Side-chain substitutions in a minibinder against an acyl-CoA thioesterase

The target was an acyl-CoA thioesterase from Alphaproteobacteria.

Target sequence: MTAETFKTDVTVSFGHCDPAEIVFYPNFFRWFDAAFHSFLESRGCGQKRLKHDLGTVGTGLIDVGATFRSPVTFGETLTLSLTIVEWTSRTVKITYEGHVGTRLAFTGHEVRGLFMAEEGGRLRAAPIEPFRQMLERGRG

Starting binder sequence: MSFFFPPGDYPFRFRVKIPSLDIAERMFRFFGFRVLSRTDSEVVLRSPFGRRYLLRERAENLYELSPIEPRR

The two are predicted to dock like this:
């Protein structure tokens, strides 16, 4: 299996920024999540397909982290690179790099599980392999 | 859109290298967490799904949100 990097651009607008004109920290994590779901859509594995094919309520976060190296301001174009770096029996780990031009502005990671609803409404992380197989079949 | 959480009440961890506890707290409040209590060094938060979390510094400028085990 070969690691693949998915790239997407974000044009940073004034609405993403706090009064100091730098990006408000929560927006980076929203961008991680949006990039992940865009990647899934690019593989034909959007939320509707996952629910239909796997019976899952969706993928979700178990662990998240980030390091912010320099601020990002409105008017900049942020290139967000997403790489899947590890699979376990129940999880996938994703890393993120955010660049403005050649400047690495931040790094981040997510660990996600595949969640099923149990009777009584509780959630359980399920084996990840069916999701991994769908993702691999969606390689274009 | 649900961006960060498992659908429903499932525990998770969040670690972020940022300048202060106050900034970390504001970020989680923006995500819909509510502050239950705070000291100079720790914040106890409740997620939108009702689970309690502890926010504190774990290393220089590294802030961790971690689940507090629920009442049995």
């Amino acid at each position: 299996m070969t690691a693949e990097t998915f790239k997407t651009d974000v044009t940073v607008s004034f609405g993403h920024c706090d009064p100091a004109e730098i990006v408000f920290y929560p927006n980076f994590f929203r961008w991680f999540d949006a990039a992940f779901h865009s990647f899934l859509e690019s593989r034909g594995c959007g939320q509707k397909r996952l629910k239909h094919d796997l019976g899952t309520v969706g993928t979700g976060l178990i662990d998240v982290g980030a390091t912010f190296r320099s601020p990002v301001t409105f008017g900049e174009t942020l290139t967000l690179s997403l790489t899947i770096v590890e699979w376990t029996s129940r999880t996938v780990k994703i890393t993120y790099e955010g660049h403005v031009g050649t400047r690495l502005a931040f790094t981040g990671h997510e660990v996600r599980g595949l969640f099923m609803a149990e009777e009584g409404g509780r959630l359980r992380a399920a084996p990840i392999e069916p999701f991994r197989q769908m993702l691999e079949r969606g390689r274009g | 859109m649900s961006f960060f959480f498992p659908p429903g009440d499932y525990p998770f961890r969040f670690r972020v290298k940022i300048p202060s506890l106050d900034i970390a707290e504001r970020m989680f409040r923006f995500f819909g967490f509510r502050v239950l209590s705070r000291t100079d060094s720790e914040v106890v938060l409740r997620s939108p799904f009702g689970r309690r979390y502890l926010l504190r510094e774990r290393a220089e400028n590294l802030y961790e949100l971690s689940p507090i085990e629920p009442r049995r």

All structures and binding outcomes here were computed, and none was measured.

The first trial introduced Ile18Ser/Phe30Tyr into the starting binder, which served as the incumbent, or best design so far. Predicted affinity was greatly lowered. Ile18, in a loop, had rested against the target's Tyr25 and Phe68, while Phe30, in the first helix, had met the target's Phe24, Pro26 and Arg30. The variant could not be placed on the target with confidence. Serine gives up most of isoleucine's nonpolar surface and tyrosine adds a hydroxyl, but the two effects could not be separated.

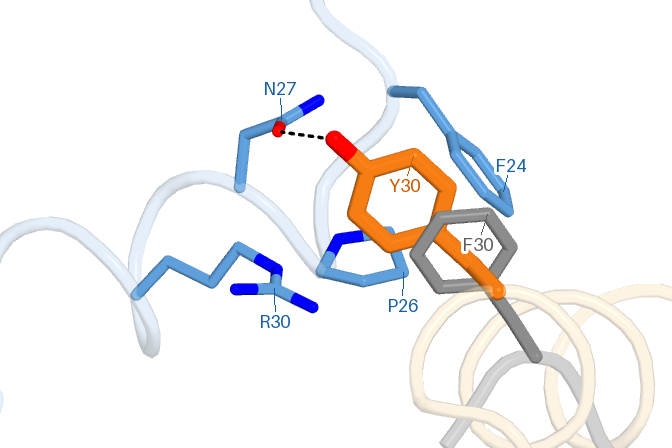
Phe30Tyr beside target Phe24, Pro26, Asn27 and Arg30, with the old side chain gray, the new one orange and the target's residues blue. Only one of the repeated predictions is pictured each time, with dashes for its possible hydrogen bonds; the discussion ignores those that don't recur across predictions.

Next came Phe12His versus the incumbent: the variant was predicted to bind far more weakly. The binder's Phe12, in the loop before its first strand, had lain against the target's Ile62, and with histidine no reliable complex emerged. An imidazole ring is polar and needs hydrogen-bond partners, so it was probably a poor match for an aliphatic neighbor.

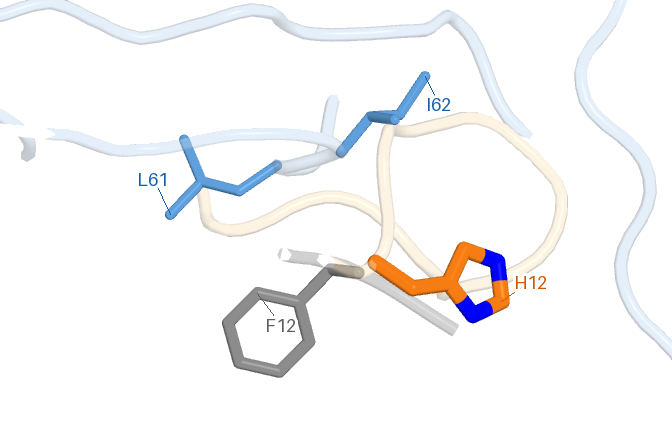
Phe12His near target Leu61 and Ile62, with the variant laid onto the earlier design's pose.

The Phe5Tyr variant was set against the incumbent, and its computed binding was superior. This loop residue only grazed the target's Leu61, both before and after the substitution. The one new contact was next door, between the binder's Pro6 and the target's Gly60. The loop may have settled differently, but the contacts did not show what the hydroxyl contributed. The variant became the incumbent, carrying Tyr5 forward.

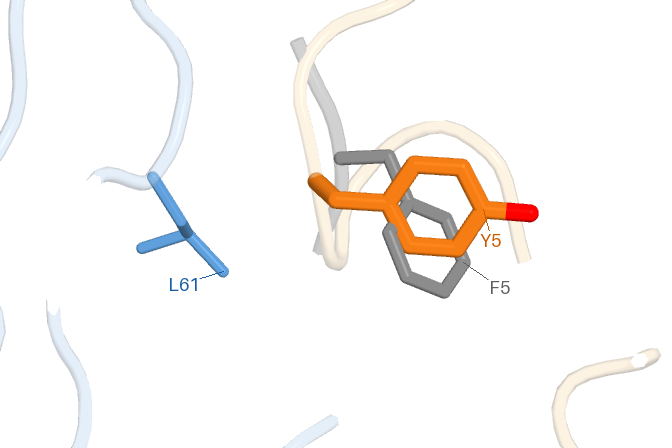
Phe5Tyr beside target Leu61.

With Ile18Phe, predicted affinity fell far below the incumbent's. Isoleucine had fitted against the target's Tyr25 and Phe68, whereas the phenylalanine variant had no dependable bound arrangement. An aromatic ring might seem a natural partner for two others, but it is longer and flatter than isoleucine. Since the smaller serine had also appeared in a much weaker variant, the site may have required both nonpolar character and a particular shape.

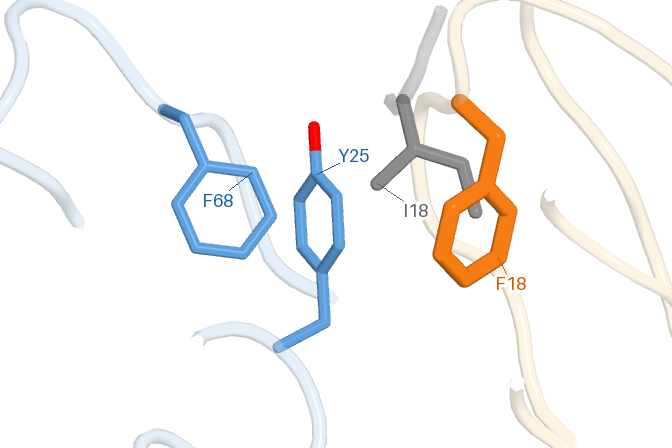
Ile18Phe beside target Tyr25 and Phe68.

The following trial compared Arg13Phe with the incumbent, and the variant bound more weakly in the prediction. Residue 13, in the binder's first strand, formed backbone hydrogen bonds with the target's Ile62 and Val64 whichever side chain it carried, so those bonds did not explain the loss. One possibility is that a positive side chain suited the neighborhood of the target's Asp63, although Arg13 made no salt bridge to it.

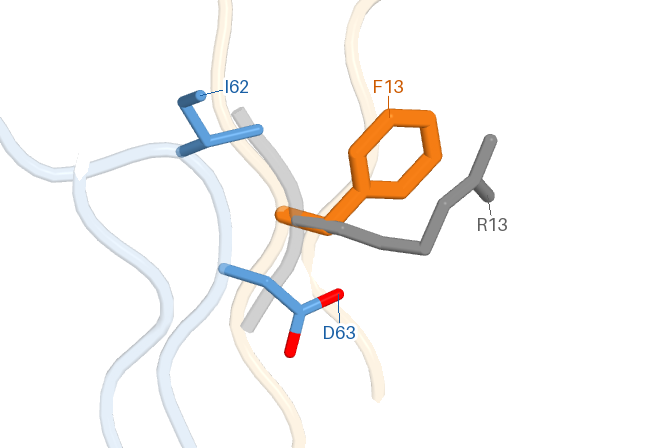
Arg13Phe near target Ile62 and Asp63.

When Lys17Trp was set against the incumbent, its modelled binding proved far inferior. Lys17, at the end of the first strand, had bonded through its backbone to the target's Ala66 and leaned against Thr67. The tryptophan variant's position on the target was uncertain. A rigid double ring may have been too bulky where the two strands had to stay close.

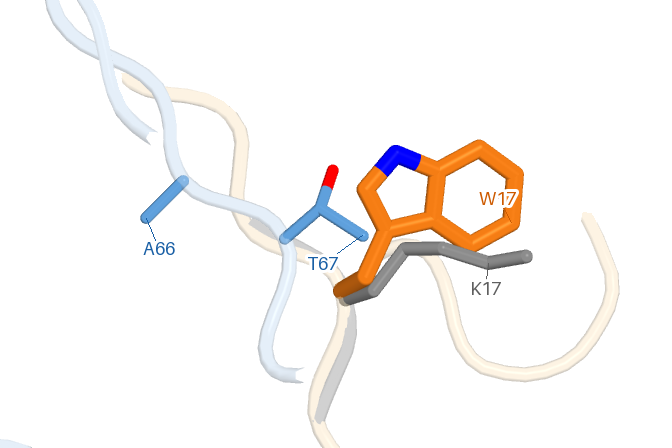
Lys17Trp beside target Ala66 and Thr67.

Pro6Phe/Arg13Leu was considered next, and it sharply lowered the predicted affinity. The binder's Pro6 had nestled against the target's Gly60, Phe115 and Leu123, and Arg13 had paired with the backbone of Ile62 and Val64. No trustworthy complex was obtained. Replacing proline adds backbone freedom, and here it added bulk too. However, a nonpolar residue at position 13 had already been unfavorable on its own, so either substitution could have contributed.

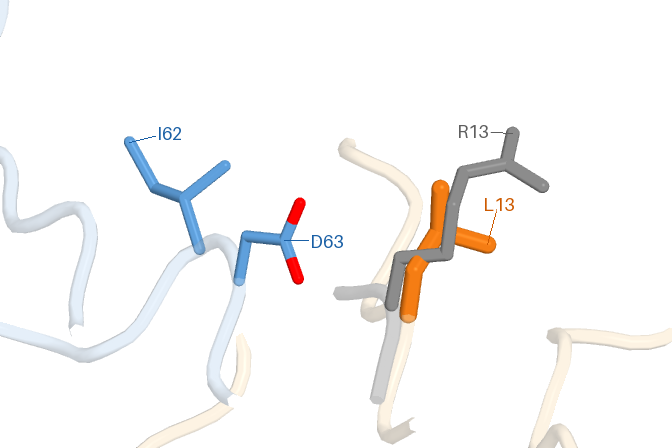
Arg13Leu near target Ile62 and Asp63.

Then came Arg15Tyr versus the incumbent: much weaker binding was predicted. The binder's Arg15 had made backbone hydrogen bonds to the target's Val64 and Ala66, and the variant gave no convincing bound structure. Tyrosine can make the same backbone bonds, which points to the side chain. Arg15 had formed a salt bridge with the target's Asp63 in the starting model, though not in the incumbent's, so the loss of a nearby positive charge was a plausible cause.

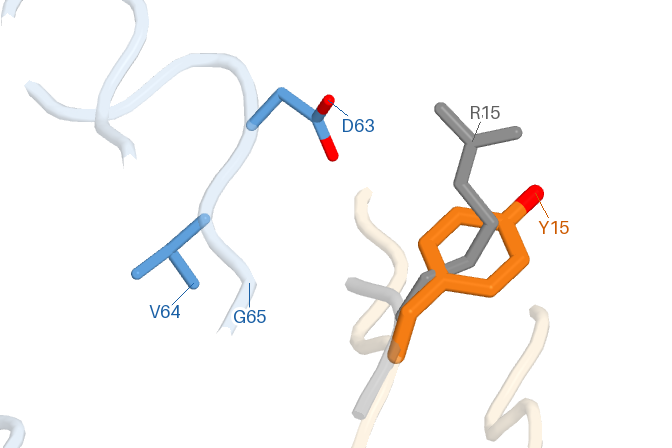
Arg15Tyr beside target Asp63, Val64 and Gly65.

The Phe30Glu variant was compared with the incumbent, and their computed binding was about the same. Glutamate kept the contacts that phenylalanine had made with the target's Phe24, Pro26 and Arg30, and added a salt bridge to that arginine. The ion pair may only have repaid the cost of losing a nonpolar ring and partly shielding a charge from water. The incumbent was retained with Phe30.

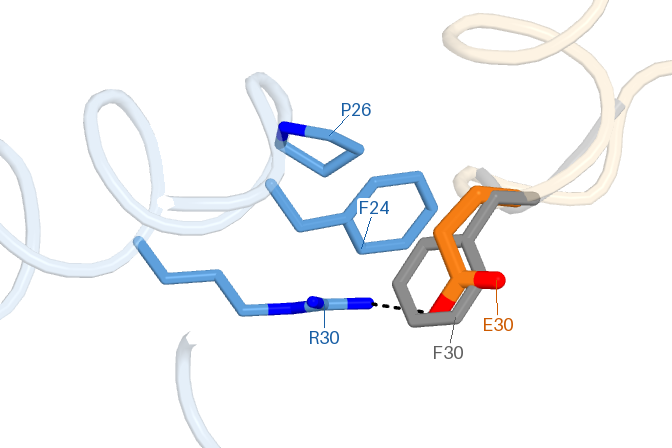
Phe30Glu beside target Phe24, Pro26 and Arg30.

With Phe3Arg/Tyr5Met, the expected affinity was lower than the incumbent's. Phe3, in the binder's N-terminal loop, had lain against the target's Arg30 and Asp33. Arginine only brushed Asp33 and formed no salt bridge, while methionine, like Tyr5, scarcely reached the target's Leu61. The binder's Pro6 also lost the target's Gly60, and its Val16 lost Ala66. The loop may have shifted, but neither substitution could be singled out.

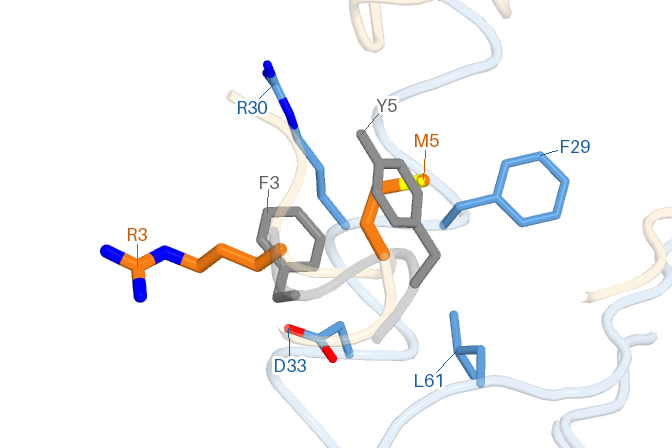
Phe3Arg/Tyr5Met near target Phe29, Arg30, Asp33 and Leu61.

Phe12His was then tried on the Tyr5 incumbent, and the variant was predicted to bind far more weakly. Phe12 had still rested on the target's Ile62, and histidine again left the binder without a reliable placement. The same result in two backgrounds supported the inference that this position disfavored a polar ring.

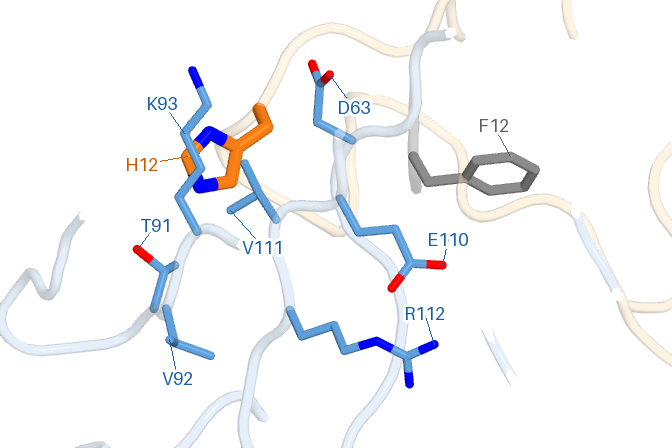
Phe12His with the variant laid onto the earlier design's pose, showing target Asp63, Thr91, Val92, Lys93, Glu110, Val111 and Arg112.

The Phe3Leu/Lys17Thr variant was set against the incumbent, and its predicted binding was superior. Leu3 gave up phenylalanine's contacts with the target's Arg30 and Asp33 and only skimmed Leu61. Thr17 kept the backbone bond to the target's Ala66 and the contact with Thr67, and added a hydrogen bond to the backbone of Phe68. Elsewhere, the binder's Pro6 exchanged the target's Gly60 for Gly58, while its Phe4 and Val16 lost Leu61 and Ala66, respectively. Threonine is compact, favors strands and offers a hydroxyl, making it an appealing explanation beside the result for bulky tryptophan. It was not tested alone, however, and both substitutions passed into the new incumbent.

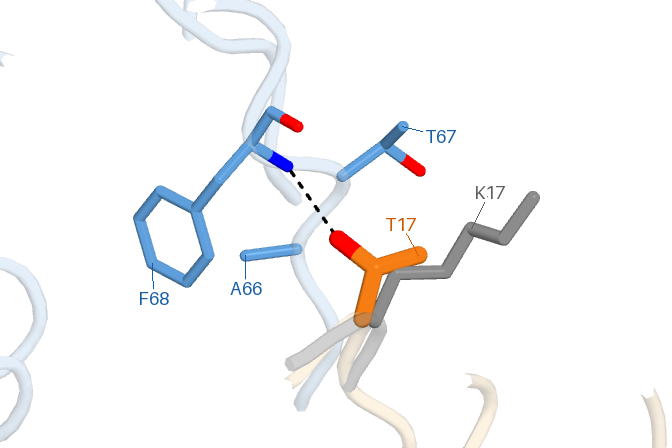
Lys17Thr beside target Ala66, Thr67 and Phe68.

Phe30Trp was considered next, and predicted affinity was lowered. In this incumbent, Phe30 touched the target's Phe24 and Pro26, and tryptophan reached Arg30 as well. Farther away, the binder's Pro6 traded the target's Val57 and Gly58 for Gly60 and Leu123, and its Asp9 lost a backbone hydrogen bond to Leu123. Since glutamate had been tolerated, position 30 seemed not to need a ring, and a larger one may have nudged the binder away from better contacts elsewhere.

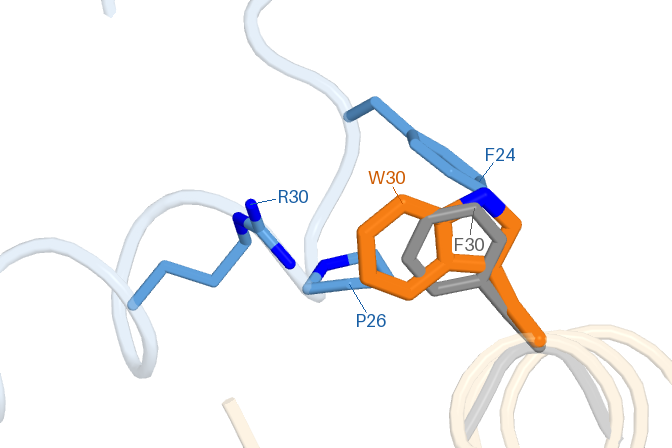
Phe30Trp beside target Phe24, Pro26 and Arg30.

Asp9Val/Phe14Leu versus the incumbent followed: the variant's computed binding was far weaker. The binder's Asp9, in a loop, had formed backbone hydrogen bonds with the target's Gly121 and Leu123, and Phe14, in the first strand, had pressed against Phe29 and Val64. The variant could not be docked with any certainty. Valine could have changed the loop's backbone preferences, and leucine could have left a gap, but the trial did not distinguish these possibilities.

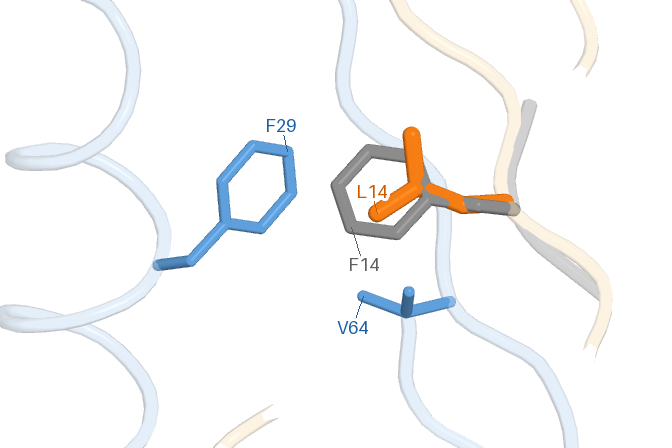
Phe14Leu beside target Phe29 and Val64.

The Phe12Leu variant was weighed against the incumbent, and its modelled binding was superior. Phenylalanine had contacted only the target's Ile62, whereas leucine met both Leu61 and Ile62. Together with the histidine trials, this suggested that the position needed nonpolar character more than a ring, and that a branched side chain fitted the aliphatic surface better. Leu12 joined Leu3, Tyr5 and Thr17 in the incumbent.

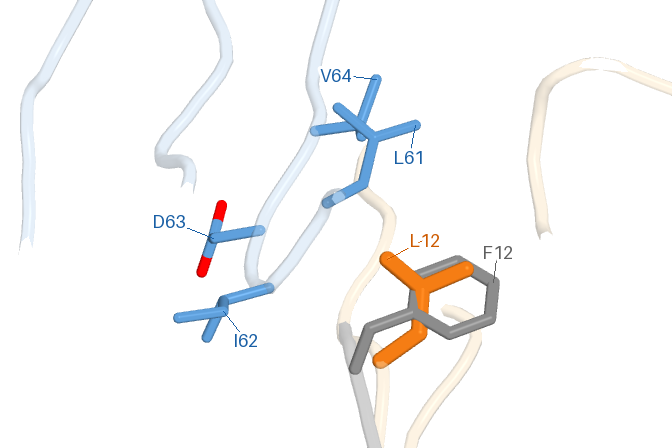
Phe12Leu beside target Leu61, Ile62, Asp63 and Val64.

With Phe14Tyr, the predicted affinity dropped steeply relative to the incumbent. The binder's Phe14 had sat against the target's Phe29 and Val64, and adding a single hydroxyl left no credible complex. That group probably had neither room nor a polar partner there. The earlier variant containing Leu14 was also consistent with a site closely fitted to phenylalanine.

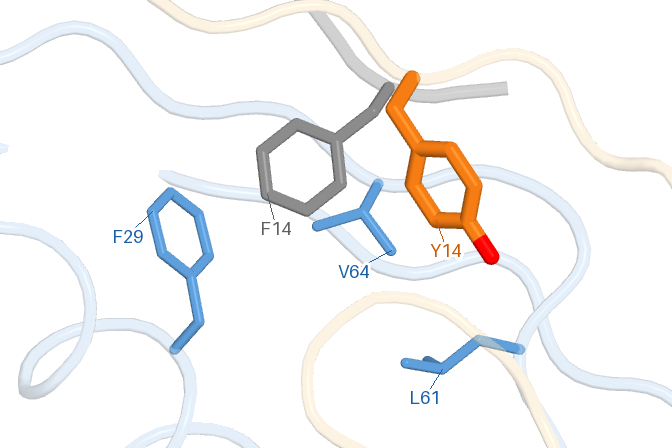
Phe14Tyr near target Phe29, Leu61 and Val64, with the variant laid onto the earlier design's pose.

Tyr10Met/Met27Asp was compared with the incumbent, and the variant was expected to bind far more weakly. The binder's Tyr10, in a loop, had covered the target's Ile62, Phe115, Leu123 and Ala125, while Met27, in the first helix, had lain against Tyr25, Pro26 and Phe29. The bound structure became unreliable. Methionine lacks tyrosine's broad face, and aspartate brings a charge to a largely nonpolar patch, so either or both could have been responsible.

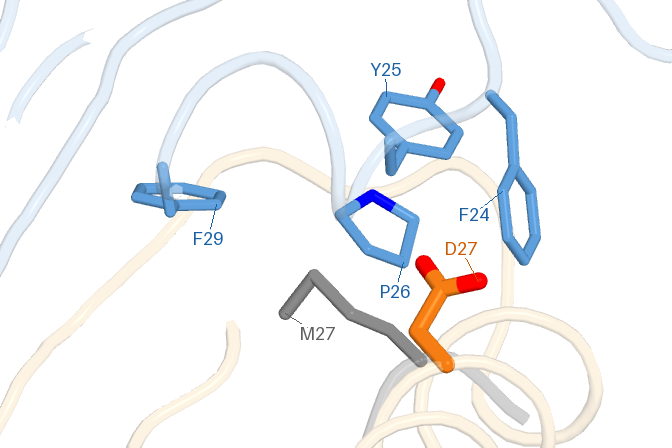
Met27Asp near target Phe24, Tyr25, Pro26 and Phe29, with the variant laid onto the earlier design's pose.

The best design overall carried Phe3Leu/Phe5Tyr/Phe12Leu/Lys17Thr. It was predicted to bind far better than the starting design, with a confidently modelled interface. In that model, Tyr5 lay against the target's His37 and Gln47, and Arg15 formed a salt bridge with Asp63. The binder's Arg51 sat close to the target's Arg122, a possible repulsion that no trial addressed.

Final binder sequence: MSLFYPPGDYPLRFRVTIPSLDIAERMFRFFGFRVLSRTDSEVVLRSPFGRRYLLRERAENLYELSPIEPRR

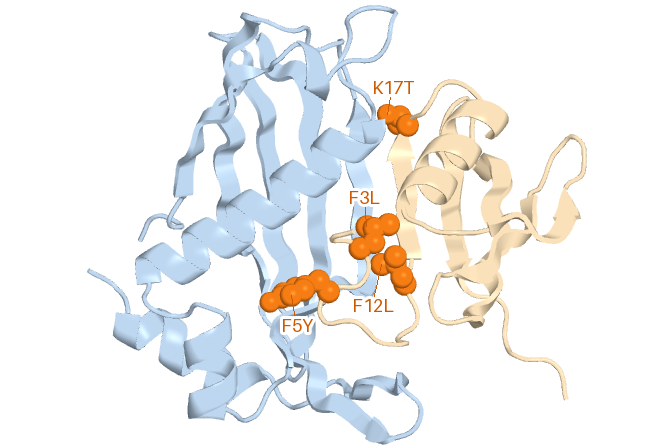
The whole final complex, with the target pale blue, the binder pale orange and the side chains that differ from the start as orange spheres.

For this target, the predictions favored a binder strand, residues 13 to 17, paired through its backbone with the target's Ile62, Val64 and Ala66. Along it, they favored arginine at 13 and 15 near the target's Asp63, and phenylalanine at 14 against Phe29 and Val64. Threonine at 17, bonded to the backbone of the target's Phe68, was favored in combination with Leu3.

On either side of that strand, the preferred contacts were mostly nonpolar. Leucine at 12 suited the target's Leu61 and Ile62, and isoleucine at 18 suited Tyr25. The binder's Pro6 and Tyr10 covered the region around the target's Phe115, Asp9 added backbone bonds, and Met27 met Tyr25, Pro26 and Phe29, though these four were changed only in pairs. Tyrosine was preferred to phenylalanine at 5, and position 30 accepted phenylalanine or glutamate.

The predictions disfavored histidine at 12, a hydroxyl on the ring at 14, aromatic replacements for the strand's arginines, and large rings at 17 and 18 or tryptophan at 30. An added contact or salt bridge did not by itself raise predicted affinity, and the favored side chains were those that appeared to fit while preserving the rest of the interface.